Researcher: The target is the Helicobacter exodeoxyribonuclease VII small subunit: MEQTLDFEEYLQNVTQCLERLGDESIGLNESLELYKSGMENLQKAQKLLENAQVQCETLKMQFTKDEE

The starting minibinder is: MSADEIIAESEKQIKEIEKKDPKAAKELKKDLKDVKKSHKEVEKHPGKDAKRLMINFLNLIKNIIIAVIRIIVASALN

Here is the predicted structure of the unmutated complex.
């Protein structure tokens, strides 16, 4: 089991960024930092998804009933 | 990555999702429409509408990733 954030945790971080971006009191600089953080978390989630997809394809070749 | 590049990649991913989950693709097309609308409006009020565009991009990309993981999980459970 990995020590990195789980896929759902990365998406929860994005949701938090979205909620904070919805706060009209934050300025443009903070908004840009939140956007950057959200995009970084999405990139990490996508990498985990790609890794899981490769692992899933490997397991399907060993144990699965059909392809793709 | 520019807004136009993100929109083009999102359209490509939505087409692939539509092949396997048409309902998710329909909802993602609505999210993409929101992105396109806010991107067009940034020219009028760049500071205010830039924040809306950022929100719409994050939401779109988040929902695409969620739709893809659901497809992968469904394939694994078959």
């Amino acid at each position: 089991m990995e020590q990195t954030l789980d896929f759902e945790e990365y998406l929860q971080n994005v949701t938090q960024c979205l909620e904070r971006l919805g706060d009209e009191s934050i300025g443009l600089n903070e908004s840009l930092e939140l956007y950057k953080s959200g995009m970084e978390n999405l990139q990490k989630a996508q990498k985990l998804l790609e890794n899981a997809q490769v692992q899933c394809e490997t397991l399907k070749m060993q144990f699965t009933k059909d392809e793709e | 990555m520019s807004a136009d590049e993100i929109i083009a990649e999102s359209e490509k991913q939505i087409k692939e999702i539509e092949k396997k989950d048409p309902k998710a693709a329909k909802e993602l097309k609505k999210d993409l429409k929101d992105v396109k609308k806010s991107h067009k409006e940034v020219e009028k009020h760049p500071g205010k509408d830039a924040k809306r565009l950022m929100i719409n991009f994050l939401n779109l990309i988040k929902n695409i990733i969620i739709a893809v993981i659901r497809i992968i999980v469904a394939s694994a459970l078959n």

Modeller: All structures and binding effects here are computed predictions, not experimental measurements.

Researcher: The first round changes the binder by L58→K/I72→Y. What happens?

Modeller: L58 touches target L18, Y35, G38 and M39, while I72 meets target L49, Q53 and C56. The pair scores far below the start, with no reliable pose. Burying a charge at 58 may be costly, but either change could be responsible.

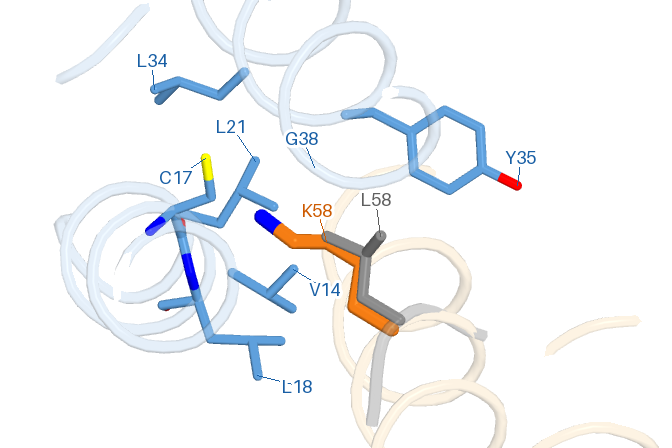
L58→K on the earlier pose near target L18 and Y35, with the old side chain gray, the new orange and target residues blue. These views use one predicted model apiece and draw its polar contacts as dashes; some don't hold up in repeat predictions, and the text doesn't count them.

Researcher: What about L58→F alone, against those same target residues?

Modeller: Computed binding goes down sharply, and the binder's placement is uncertain. A rigid ring probably fits poorly where leucine lies against target G38.

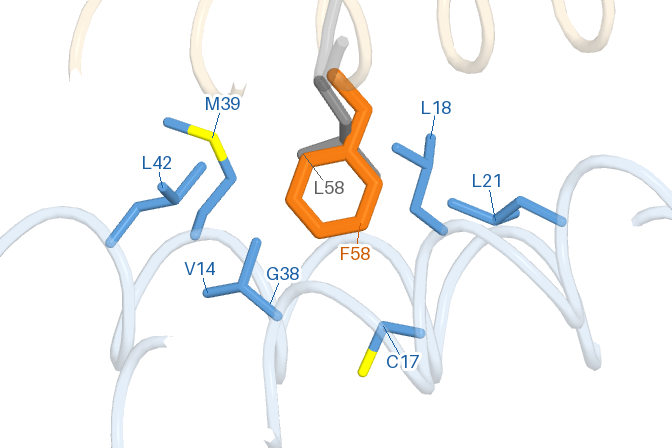
L58→F beside target L18, G38 and M39.

Researcher: Binder K62 rests on target V14 and L18. How does K62→N fare?

Modeller: It comes out behind the start in the prediction, without a dependable pose. Short, polar asparagine likely cannot replace the nonpolar stretch of lysine's side chain.

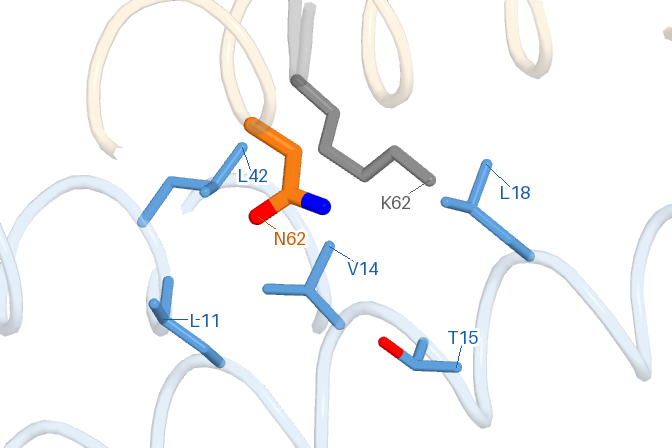
K62→N near target V14 and L18.

Researcher: And L58→Y, back between target L18 and M39?

Modeller: That is far less likely to bind, by the model. No clear pose emerges; tyrosine presumably shares phenylalanine's shape problem. The start remains the running best.

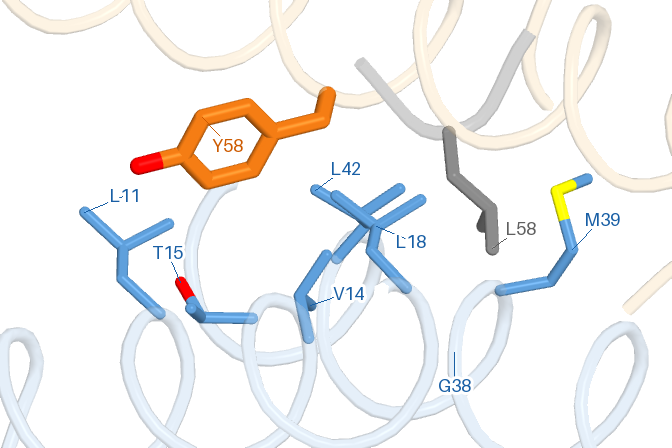
L58→Y among target L18, G38 and M39.

Researcher: Binder F57 only grazes target Y35. What does F57→I do?

Modeller: It is predicted to stabilize the complex and becomes the running best. I57 now sits against target Y35, suggesting that the smaller, branched side chain fits more snugly beside that ring.

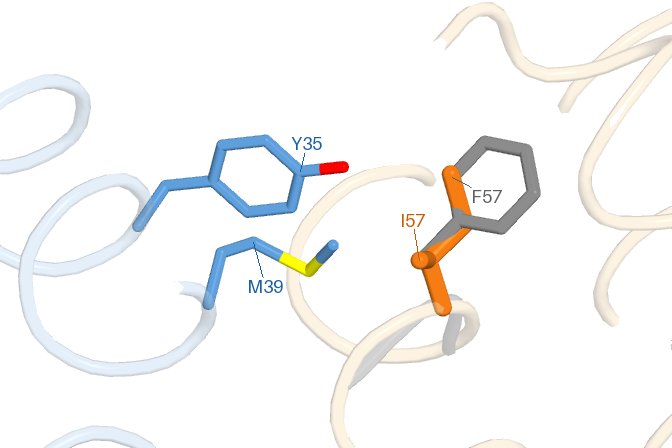
F57→I with target Y35 and M39.

Researcher: What follows from K51→R/I65→L?

Modeller: K51 touches target L21 and hydrogen-bonds to the backbone of L21 and D23; I65 contacts target F7, L42 and Q46. Computed binding goes up greatly, and both changes are kept. R51 lies against target L21 and I26, bonding to S31 and the I26 backbone. L65 adds target A45 and L49, though binder M54 loses target L32 and binder I72 loses target L49. Either the new bonds or the broader packing could explain the gain.

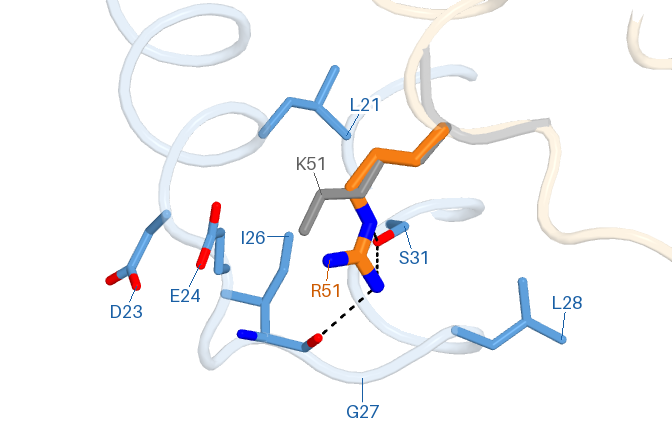
K51→R near target L21, D23, I26 and S31.

Researcher: Next is M54→E/L65→K. M54 touches target S31 and Y35, and L65 fills that patch around target F7 and L42.

Modeller: Together they are predicted to destabilize the complex severely, leaving no trustworthy pose. Both put charge against largely nonpolar surface, a plausible cost that cannot be divided between them.

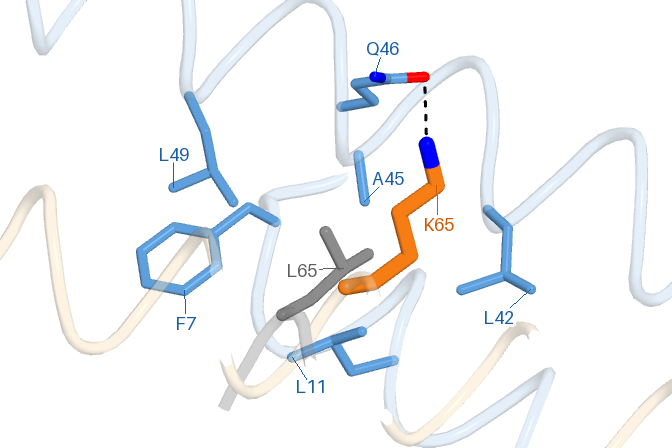
L65→K among target F7, L42 and L49.

Researcher: What if L58→G removes the side chain facing target L18, Y35, G38 and M39?

Modeller: It scores far below the running best and cannot be placed reliably. Glycine probably leaves a cavity and loosens the helix.

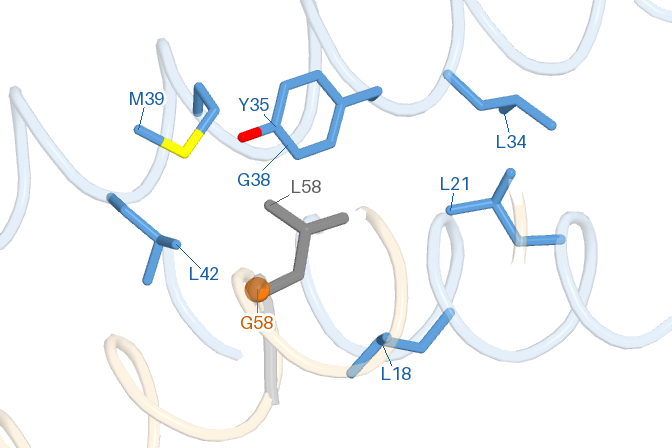
L58→G on the earlier pose, with target L18, Y35 and M39.

Researcher: Binder R51 hydrogen-bonds to target I26 and S31. How about R51→L?

Modeller: The variant comes out far behind in the prediction, its pose unresolved. Leucine's side chain cannot form hydrogen bonds, which likely matters beside the target loop's exposed backbone.

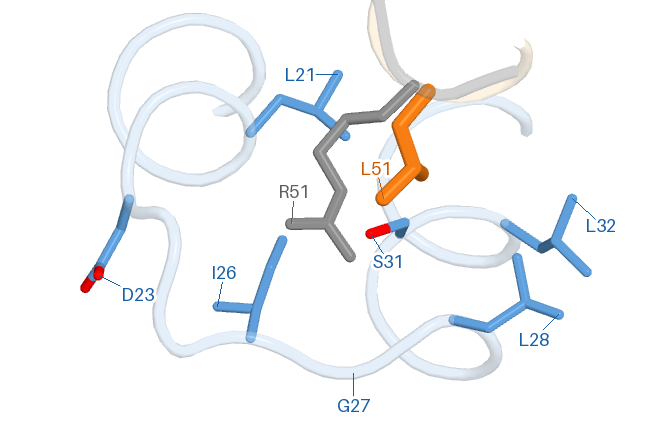
R51→L on the earlier pose, near target L21, I26 and S31.

Researcher: And K62→L/I72→H? Here K62 touches target V14 and L18, and I72 target Q53.

Modeller: Computed binding goes down steeply. L62 meets target L11 and V14, while H72 merely brushes target A52 and C56. Binder M54 regains target L32, but binder L65 loses target F7, A45 and L49. That end of the interface seems to loosen, though neither change is isolated.

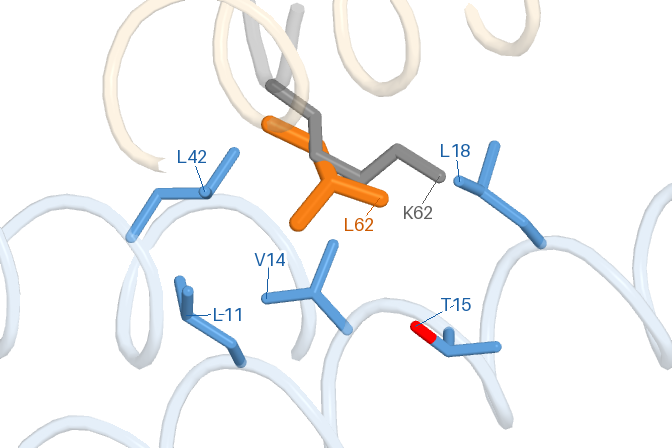
K62→L beside target L11, V14 and L18.

Researcher: R51→Y/N59→P replaces the loop-binding arginine and an asparagine that skims target L18. What results?

Modeller: The pair is much less likely to bind, by the model. The binder sits differently, with Y51 on target Q53 and P59 making no lasting contact. Proline may distort the helix, and tyrosine may suit the loop poorly.

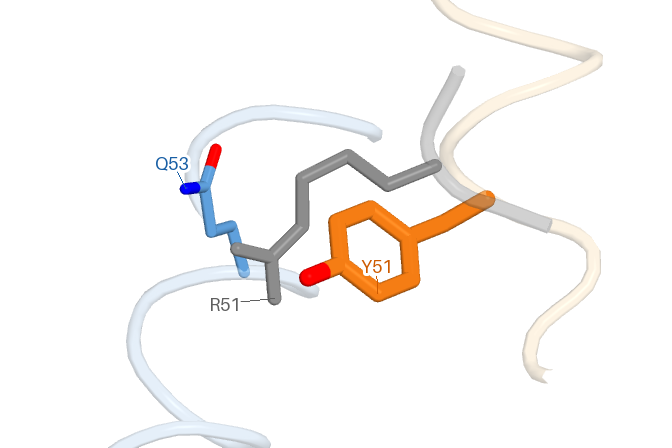
R51→Y near target Q53, with the old binder overlaid on the new pose.

Researcher: What does M54→K do alone, where methionine meets target S31 and Y35?

Modeller: It scores far below the running best. In a shifted pose, K54 touches target L28 and bonds to the backbone of E24 and I26. The charge apparently favors polar partners over methionine's site.

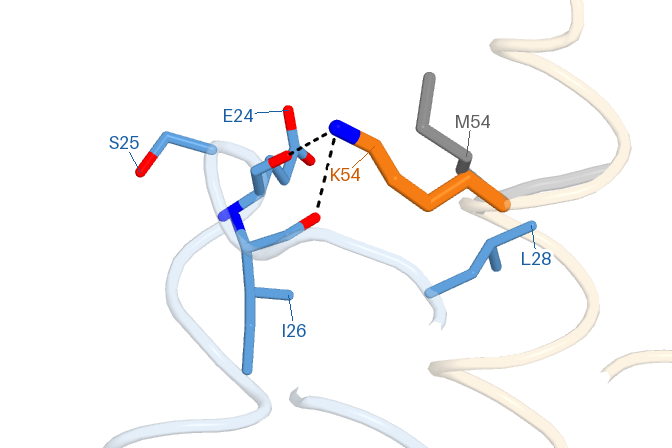
M54→K near target E24, I26 and L28, with the old binder overlaid on the new pose.

Researcher: Binder I69 lies against target F7 and L49. What about I69→K?

Modeller: It comes out ahead in the prediction and joins the running best. K69 keeps both contacts and adds a salt bridge to target E8. Its carbon chain probably preserves the packing while its tip reaches the acid. Binder R51, M54 and K62 also gain interactions with the target's L21 backbone, L32 and L11, respectively.

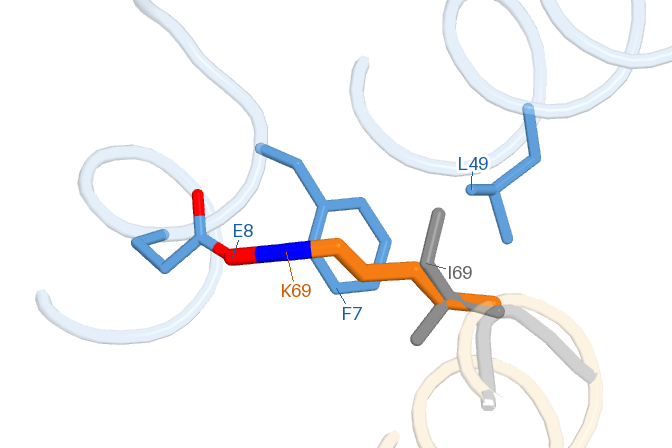
I69→K with target F7, E8 and L49.

Researcher: Binder R51 now bonds to the backbone of target L21 and D23 and touches E24. What happens with R51→K?

Modeller: Computed binding is about level, so R51 stays. Lysine still touches target L21 and bonds to D23, which seems sufficient. This hints that I65→L drove the earlier paired gain, although the background now differs.

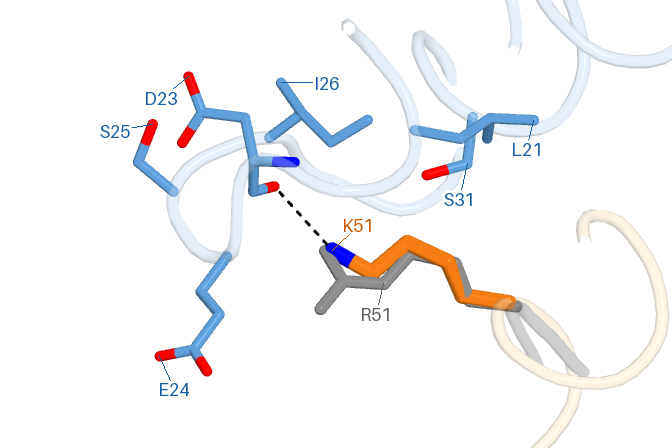
R51→K beside target L21, D23 and E24.

Researcher: And K62→L by itself, where lysine contacts target L11, V14 and L18?

Modeller: It roughly ties in the prediction and is not kept. L62 covers target L11, V14 and L42, while binder R51 loses its bond to target L21. Position 62 seems to need nonpolar contact more than charge. That casts suspicion on I72→H in the earlier pair, without proving it.

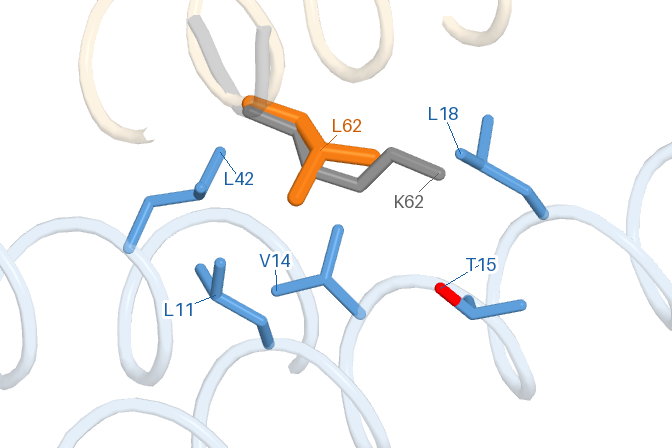
K62→L among target L11, V14 and L42.

Researcher: Binder L65 touches target F7, L42, A45, Q46 and L49. How does L65→T compare?

Modeller: It is about as likely to bind, by the model, and leucine stays. T65 keeps only target F7 and Q46, and binder M54 and K62 lose target L32 and L11. A new hydrogen bond from T65 to target Q46 may compensate.

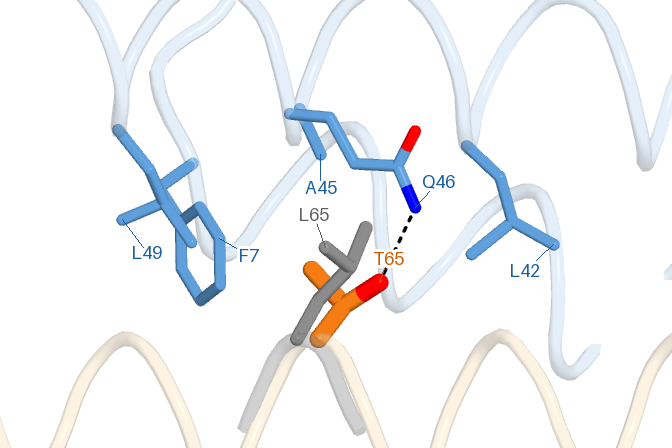
L65→T near target F7 and Q46.

Researcher: What about I57→V/I61→R? I57 rests on target Y35, and I61 on target M39 and L42.

Modeller: The pair scores alongside the running best, which stands. V57 retains target Y35; R61 loses target M39, keeps L42 and hydrogen-bonds to Q46. That may be an even trade, though the two changes could also offset each other.

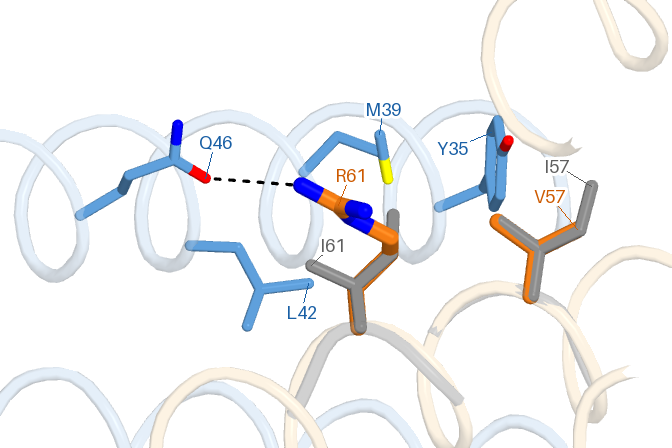
I57→V/I61→R with target Y35, M39, L42 and Q46.

Researcher: And L65→M, in leucine's patch between target F7 and Q46?

Modeller: Computed binding hardly moves, so L65 remains. Flexible, nonpolar methionine reaches the same target residues and probably fills the space similarly, although binder I72 loses target L49.

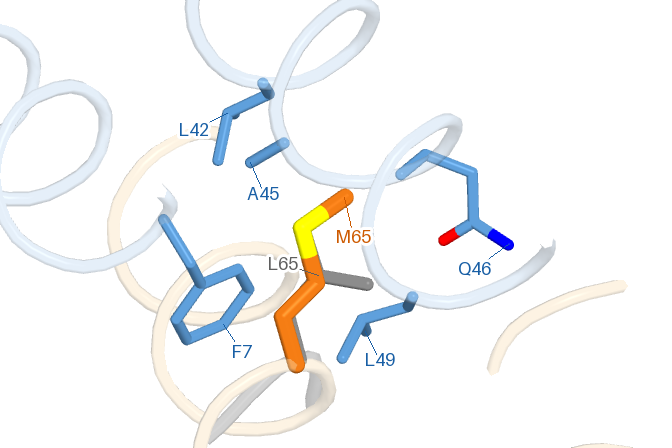
L65→M among target F7, L42, A45, Q46 and L49.

Researcher: What does R51→H do, given arginine's bonds to the backbone of target L21 and D23?

Modeller: It comes out about even in the prediction, and R51 is retained. H51 bonds to the target L21 backbone and touches L21 and I26. A hydrogen-bond donor that fits beside the loop appears to be enough.

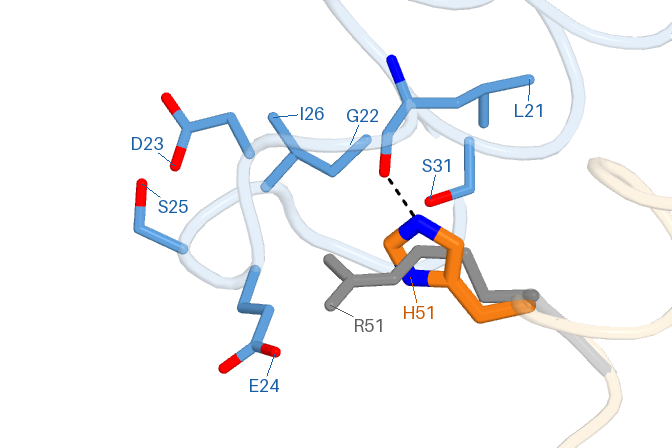
R51→H beside target L21, D23 and I26.

Researcher: Which design ranks highest overall?

Modeller: The one carrying K51→R/F57→I/I65→L/I69→K, which scores far above the start and has a confidently predicted interface: MSADEIIAESEKQIKEIEKKDPKAAKELKKDLKDVKKSHKEVEKHPGKDARRLMINILNLIKNILIAVKRIIVASALN

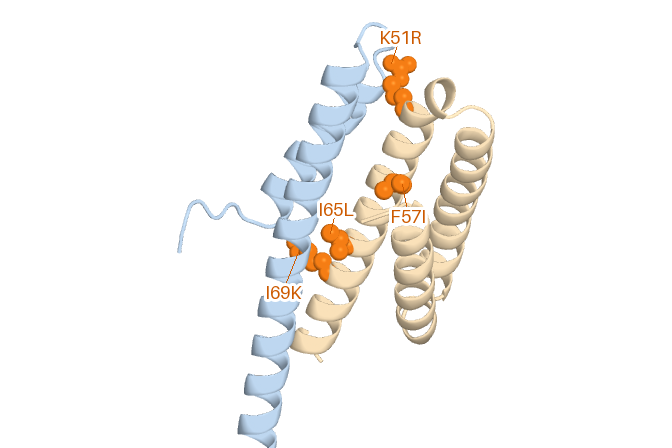
The final complex, with the target pale blue, the binder pale orange and side chains differing from the start as orange spheres.

Researcher: What does this target want from a binder?

Modeller: The predictions favor a mostly nonpolar face on the binder's third helix, with polar contacts toward its ends. Binder position 58, against target L18, Y35, G38 and M39, looks strict: leucine is strongly preferred to aromatic rings or glycine. Around it, the binder does well with methionine at 54, a branched aliphatic residue at 57, and lysine or leucine at 62. Position 65 accepts leucine, methionine or threonine. Binder I55, I61, I66, V68 and I72 complete the packing.

At one end, binder 51 favors arginine, lysine or histidine donating a hydrogen bond to the target backbone around L21 and D23. At the other, binder K69 pairs with target E8, and binder S75 bonds to target K60.

The predictions argue against leucine at 51, lysine at 54 and asparagine at 62. On weaker evidence from paired changes, they also discourage charge at 58 or 65, proline at 59 and rings at 72. Charged side chains seem to fit best where their carbon chains can pack and their tips can reach water or a polar partner.